The target is a CBS domain-containing protein from Oxalobacteraceae.

Target sequence: MDKPISTLMSPDVTTVRADDTIEAVGATLRSSGLTFVPVVDAPGDTVLGIISAEDIVRFEGAKRDPASVRAWEICSYKPVEVTADASACDVARLMVERQVHHVVVMDEDSLVGVVSSLDYVKEFIK

Starting binder: MSERERERRRAIFEAWLERYEEAQERGGDDPDYERLLEEADALWAAFGPDEVREYLREIRRRR

Folding the sequences together gives this model.
Amino acid sequence: MDKPISTLMSPDVTTVRADDTIEAVGATLRSSGLTFVPVVDAPGDTVLGIISAEDIVRFEGAKRDPASVRAWEICSYKPVEVTADASACDVARLMVERQVHHVVVMDEDSLVGVVSSLDYVKEFIK
Amino acid sequence: MSERERERRRAIFEAWLERYEEAQERGGDDPDYERLLEEADALWAAFGPDEVREYLREIRRRR
């Protein structure tokens, strides 16, 4: 499959802010049906990291009050990033190699999309 | 706050982040996870939101 990842990605990216509570992050994931979300400092700003459902599960095991802990405290600071013109096949191989279910799509310094394993499943069954 | 004290506070924050990332790389049920969260709370309380966000932005730019 030699098409750009931009053809599979979700360009309408839901984000959360670094100082959002984990309670708010969880609500965002549930209401959007998402399994991960990029963390930004402010809308239109740089991506600081990502929070996945796995991060939330780990946090829940700590039994801390989710209203008192913030997104920057639990996010992953080294998300896998790709460019919008990256080959979808190469991105899939990278996801397997890095054992991640999500990647962030960048155009230079701008967040332009996200890709999940489900996006590939959707493409496969077209 | 003096320039020396700000350099010290930045070093404290960066040391926490390095340990946090090492714990993430170890994965799963890292025994330090709860302690690292408590340390993050203390950093937020001591430095405040604007200072913490500035350190996070600086670290992102270096990557």
């Amino acid at each position: 499959m030699d098409k750009p990842i931009s053809t599979l990605m979700s360009p309408d990216v839901t984000t959360v802010r670094a100082d959002d509570t984990i309670e708010a992050v969880g609500a965002t994931l549930r209401s959007s049906g998402l399994t991960f979300v990029p963390v930004v400092d402010a809308p239109g700003d740089t991506v600081l990291g990502i929070i996945s459902a796995e991060d939330i599960v780990r946090f829940e095991g700590a039994k801390r009050d989710p209203a008192s802990v913030r997104a920057w405290e639990i996010c992953s600071y080294k998300p896998v990033e790709v460019t919008a013109d990256a080959s979808a096949c190469d991105v899939a191989r990278l996801m397997v190699e890095r054992q991640v279910h999500h990647v962030v799509v960048m155009d230079e310094d701008s967040l332009v999309g996200v890709v999940s394993s489900l996006d590939y499943v959707k493409e496969f069954i077209k | 706050m003096s320039e020396r004290e700000r350099e010290r506070r930045r070093a404290i924050f960066e040391a926490w982040l390095e340990r946090y990332e090492e714990a993430q790389e170890r994965g799963g049920d890292d025994p330090d996870y709860e302690r690292l969260l408590e340390e993050a709370d203390a950093l937020w309380a001591a430095f405040g939101p604007d200072e913490v966000r500035e350190y996070l932005r600086e670290i992102r730019r270096r990557r």

Every structure and change in binding described here comes from computation, not from experimental observation.

Q: Should the binder with L17I, Q24R and D30Q be considered a downgrade from the start?

A: No, it is a predicted upgrade. In helix 1, Q24 hydrogen-bonds to target S76 and the C75 backbone; R24 trades those bonds for a salt bridge with target D55, despite the like charge of target R58 nearby. I17 keeps leucine's contact with target Y77. In helix 2, Q30 reaches the target G61 backbone, whereas D30 has no steady partner. The new polar links plausibly help, and all three replacements enter the working design.

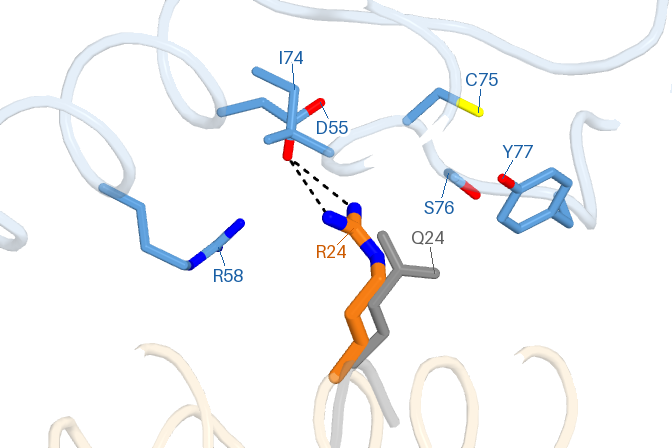
Q24R near target D55, R58 and S76, with the old side chain gray, the new one orange and target residues blue. Throughout, dashed lines are the polar contacts of just the one model drawn; the text follows the consensus of the predictions, so the two can differ.

Q: Do E34Q, L37V and R53I make the binder stick better?

A: No, predicted binding is far worse. In the working design, helix 2 lays E34 against target A62 and L37 against target F59 and E73, while R53 in helix 3 pairs with target D19. Valine shortens a hydrophobic contact and isoleucine cannot form a salt bridge. The variant has no reliable placement on the target, so these explanations remain inferences.

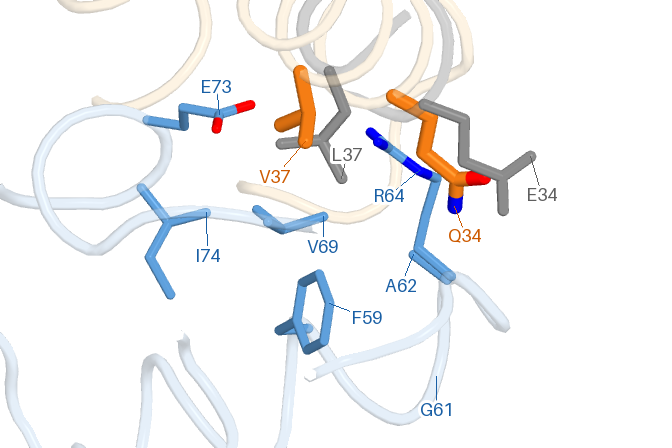
L37V and E34Q near target F59, A62 and E73.

Q: Does the variant with Y20E, E25M and R57E lose affinity?

A: Yes, a great deal of predicted affinity is lost, and its binding position is uncertain. Binder Y20 normally rests against target I74 and Y77 and hydrogen-bonds to the I74 and C75 backbone, a dual role that glutamate is ill suited to fill. E25M removes the charge paired with target K78, and R57E turns an attraction to target D41 into likely repulsion. Any of these could be responsible.

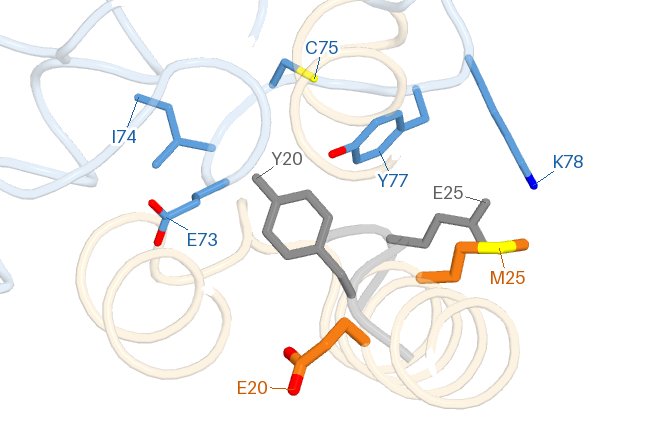
Y20E and E25M, laid onto the earlier design's pose, near target I74, C75, Y77 and K78.

Q: What consequence do E38D, A40S and R60K have for binding?

A: Predicted binding becomes stronger. In helix 2, E38 only grazes target R64, but the shorter D38 forms a salt bridge with it, while binder D41 gives up its own. S40 keeps alanine's fit against target W72 and E73, and its hydroxyl adds a hydrogen bond to E73. In helix 3, K60 loses arginine's hydrogen bond to target T46 but retains the salt bridge with target E81. The three join the working design together, so their separate contributions are unknown.

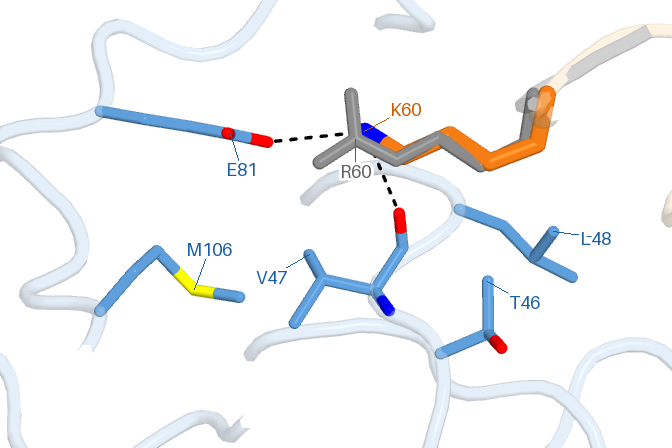
R60K near target T46, V47, L48 and E81.

Q: Tell me if Y33F, W44Y and F47Y compromise binding.

A: No, predicted binding is intact. All lie in helix 2. Y33 touches target R58, F59 and A62, whereas F33 here holds only R58. Y44 loses tryptophan's contact with target D19 but stays against target R70 and W72, so a smaller ring seems adequate. Neither residue at binder position 47 steadily meets the target. The working design is unchanged.

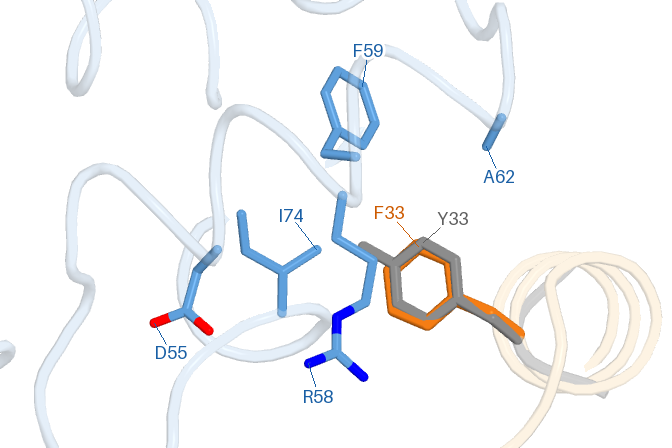
Y33F near target R58, F59 and A62.

Q: Should I expect L37I, L43F and L56F to boost binding?

A: No, expect a steep decline. I37 leaves target F59 while gaining target V69, E73 and I74. Binder L43 brushes target W72, but F43 makes no lasting contact. In helix 3, F56 keeps target Y77 and gains L48 but loses W72, as do binder F13 and W16. The bulkier side chains may disturb how the helices enclose that tryptophan.

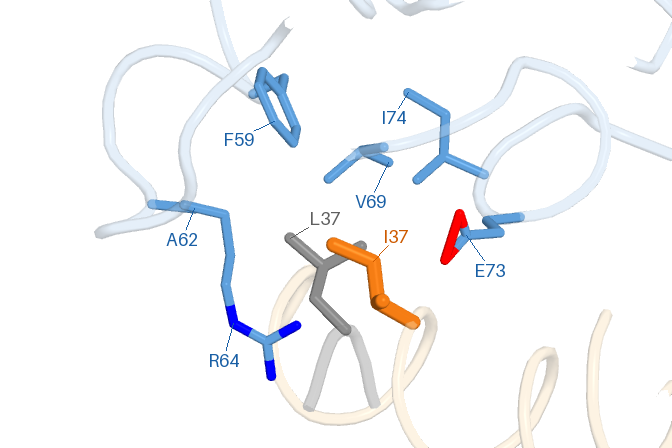
L37I near target F59, R64, V69, E73 and I74.

Q: Is the design with E25D, Y33I and R53S a downgrade?

A: Yes, a severe predicted downgrade, with no dependable bound structure. E25D shortens the acid that reaches target K78, Y33I removes the ring lying against target R58, F59 and A62, and R53S removes the charge paired with target D19. Both designs that replace binder R53 fare badly, which suggests it matters, although each carries other replacements.

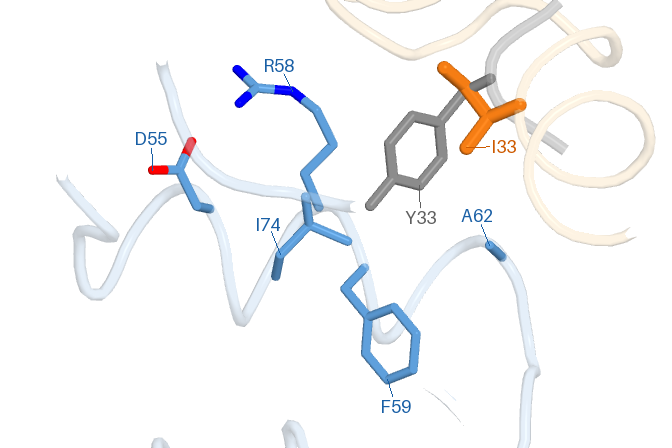
Y33I near target R58, F59 and A62.

Q: In your view, do E21M and L43F improve the binder's grip?

A: No, the modelled grip is much weaker. In helix 1, M21 extends glutamate's contact with target Y77 to S76 and K78 as well. However, F43 again loses leucine's light touch on target W72, and binder F13 and W16 again part from that ring. This repeated pattern points toward L43F without proving it responsible.

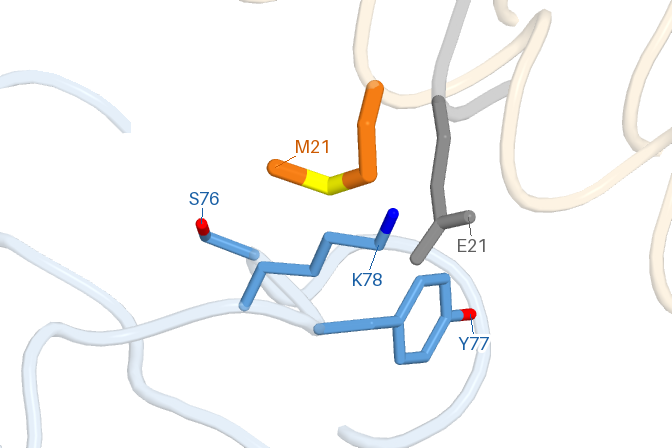
E21M near target S76, Y77 and K78.

Q: Does the variant with E21T and G28M lose affinity?

A: No, it gains predicted affinity. The small T21 sits against target K78, whereas E21 leans on target Y77. In the loop after helix 1, G28 has no steady contact, but methionine supplies a flexible, nonpolar side chain that lies against target R58. Binder R24 also gains a hydrogen bond to the target I74 backbone. The added packing may explain the gain, and both replacements enter the working design.

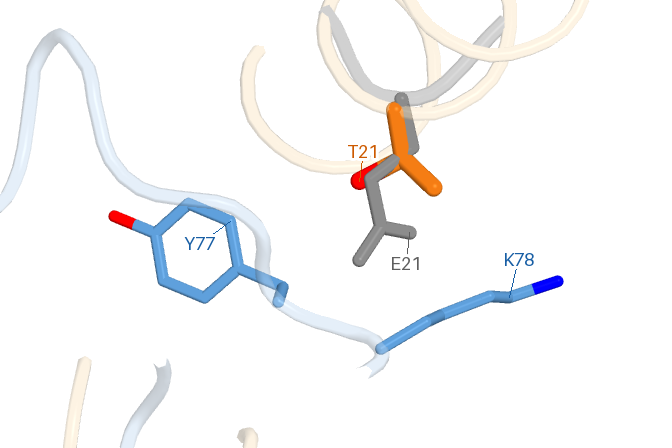
E21T near target Y77 and K78.

Q: What do F13P, T21Y and R24E do to binding?

A: Predicted binding becomes much weaker. Y21 adds target Y77 to threonine's contact with K78, but P13 loses phenylalanine's contact with target W72, and proline may distort helix 1. E24 forfeits arginine's salt bridge with target D55 and its hydrogen bond to the I74 backbone, only skimming target S76 and Y77. An acid is probably a poor match for D55.

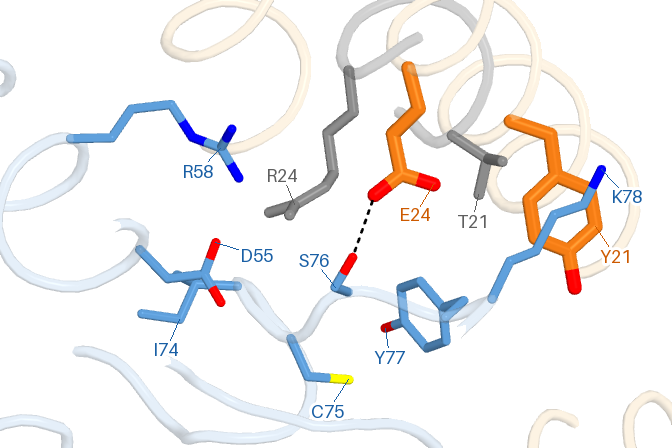
R24E and T21Y near target D55, I74, Y77 and K78.

Q: Tell me whether L56W and R57Q compromise binding.

A: Yes, predicted binding is compromised. L56 fits against target L48, W72 and Y77. The larger W56 loses Y77 and spreads to target A18, D19 and D41, hydrogen-bonding to the last. Q57 exchanges arginine's salt bridge with target D41 for a hydrogen bond. The wider contact apparently does not repay the lost charge pair or the altered hydrophobic fit.

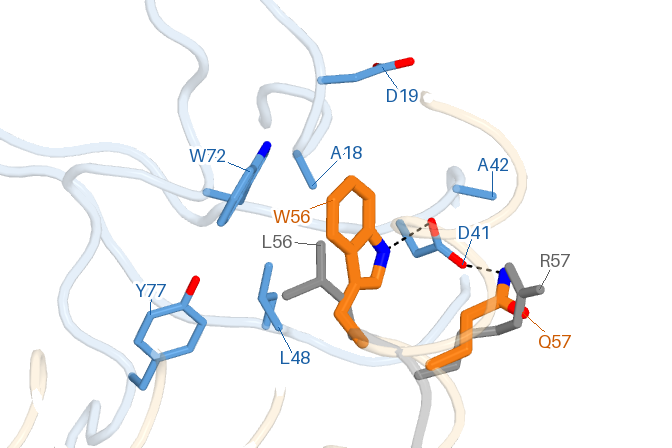
L56W and R57Q near target D19, D41, L48, W72 and Y77.

Q: Should I expect a boost from Y33F and W44Y alone?

A: No, expect essentially no change. Here F33 keeps tyrosine's contacts with target R58, F59 and A62 and adds I74, suggesting that the hydroxyl is dispensable. Y44 again holds target R70 and W72 but not D19. Elsewhere, binder Q30 gains contacts while binder K60 loses its salt bridge with target E81. Neither replacement is kept.

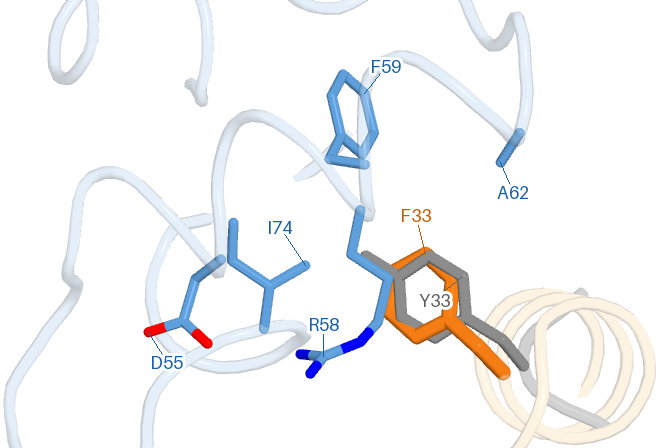
Y33F near target R58, F59, A62 and I74.

Q: Should E34P, V52L and R57K count as a downgrade?

A: Yes, a large predicted downgrade. In helix 3, L52 still touches target W72 and K57 still pairs with target D41. P34, however, loses glutamate's contact with target A62 and the backbone hydrogen bond to target R64. Proline may disturb helix 2, though crowding by the larger L52 cannot be excluded.

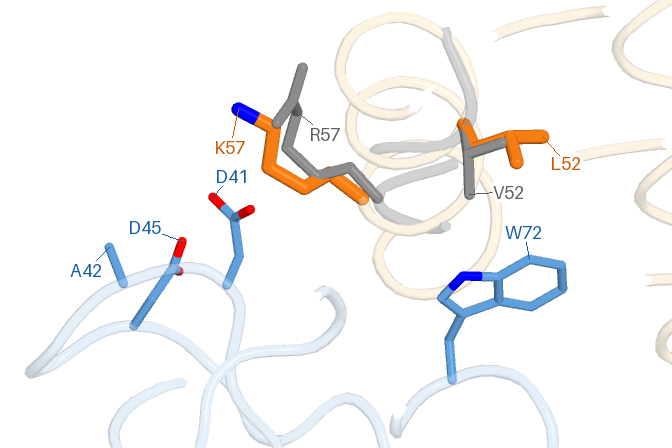
R57K and V52L near target D41 and W72.

Q: Would D38E and R63P make the binder stick better?

A: No, predicted binding stays roughly where it is. E38 gives up aspartate's salt bridge with target R64, so that pair appears nonessential. At the binder's tail, R63 only brushes target Y77 and K78, and proline has little to lose there. The working design stands.

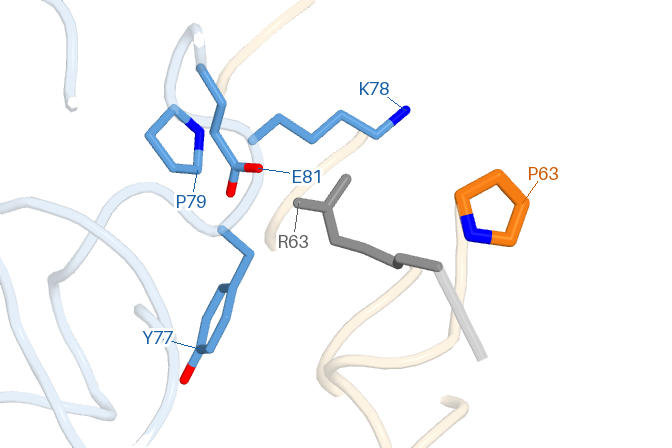
R63P near target Y77 and K78.

Q: Does the variant with F13V, Y33F and W44Y lose affinity?

A: No, predicted affinity is preserved. F33 and Y44 make the same contacts as when tested as a pair, while V13 lacks phenylalanine's contact with target W72. Since that pair is also neutral, binder F13 seems dispensable in this setting, and losing its contact is unlikely to explain the earlier declines by itself. Nothing is carried forward.

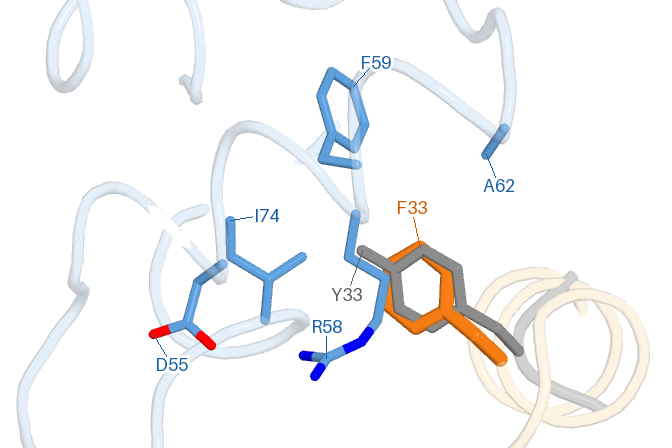
Y33F near target R58, F59, A62 and I74.

Q: What consequence do R24K, E34W and D38N have for binding?

A: Predicted binding becomes far weaker. K24 keeps the salt bridge with target D55, W34 keeps target A62 and the backbone bond to R64, and N38 replaces a salt bridge to target R64 with a hydrogen bond. These modest differences do not explain so large a drop. Both binder acids beside R64 are gone, which might contribute.

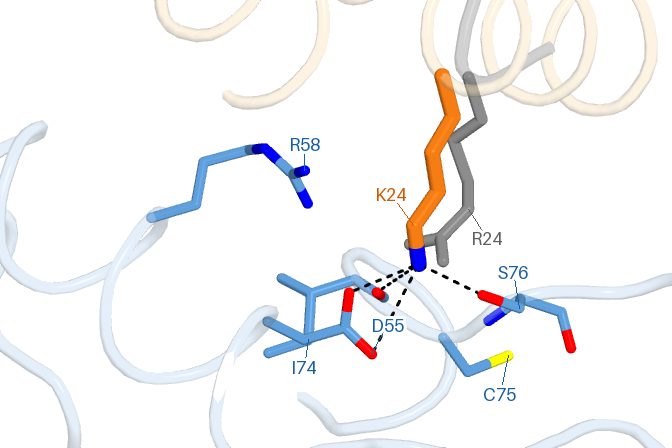
R24K near target D55, R58, I74 and S76.

The best design overall is the working design carrying L17I, E21T, Q24R, G28M, D30Q, E38D, A40S and R60K. It has a confidently modelled interface and is predicted to bind far better than the start.

Final binder: MSERERERRRAIFEAWIERYTEARERGMDQPDYERLLDESDALWAAFGPDEVREYLREIKRRR

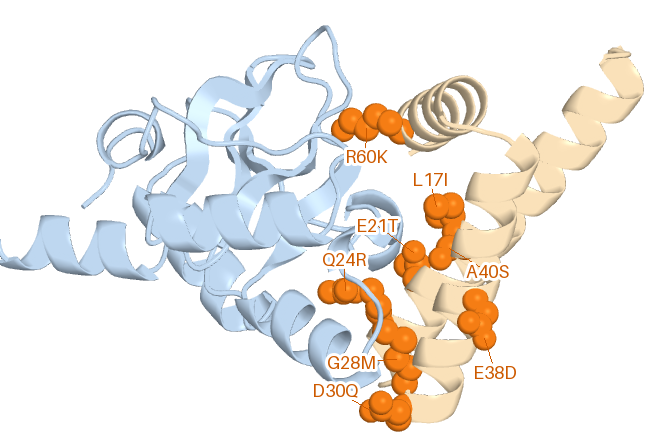
The final complex, with the target pale blue, the binder pale orange and side chains that differ from the start as orange spheres.

The predictions favor a binder that encloses target W72 and Y77 with well-fitted hydrophobic side chains: W16, I17, V52, L56 and an aromatic ring at 44. Binder Y20 adds packing and backbone hydrogen bonds around target I74 and C75. The patch at target R58, F59 and A62 appears to suit binder M28, L37 and either tyrosine or phenylalanine at 33.

Around this core, the predictions favor complementary charges: binder R24, R53, R57 and K60 facing target D55, D19, D41 and E81 respectively, and binder acids at 25 and 38 facing target K78 and R64. Binder Q30 and S40 supply further hydrogen bonds, and a small threonine serves at 21.

They disfavor designs with reversed charges, proline within the helices, larger rings at binder positions 43 or 56, or replacements of binder Y20, E34 or R53. Because the replacements come in groups, these cautions apply more firmly to the combinations than to any single residue.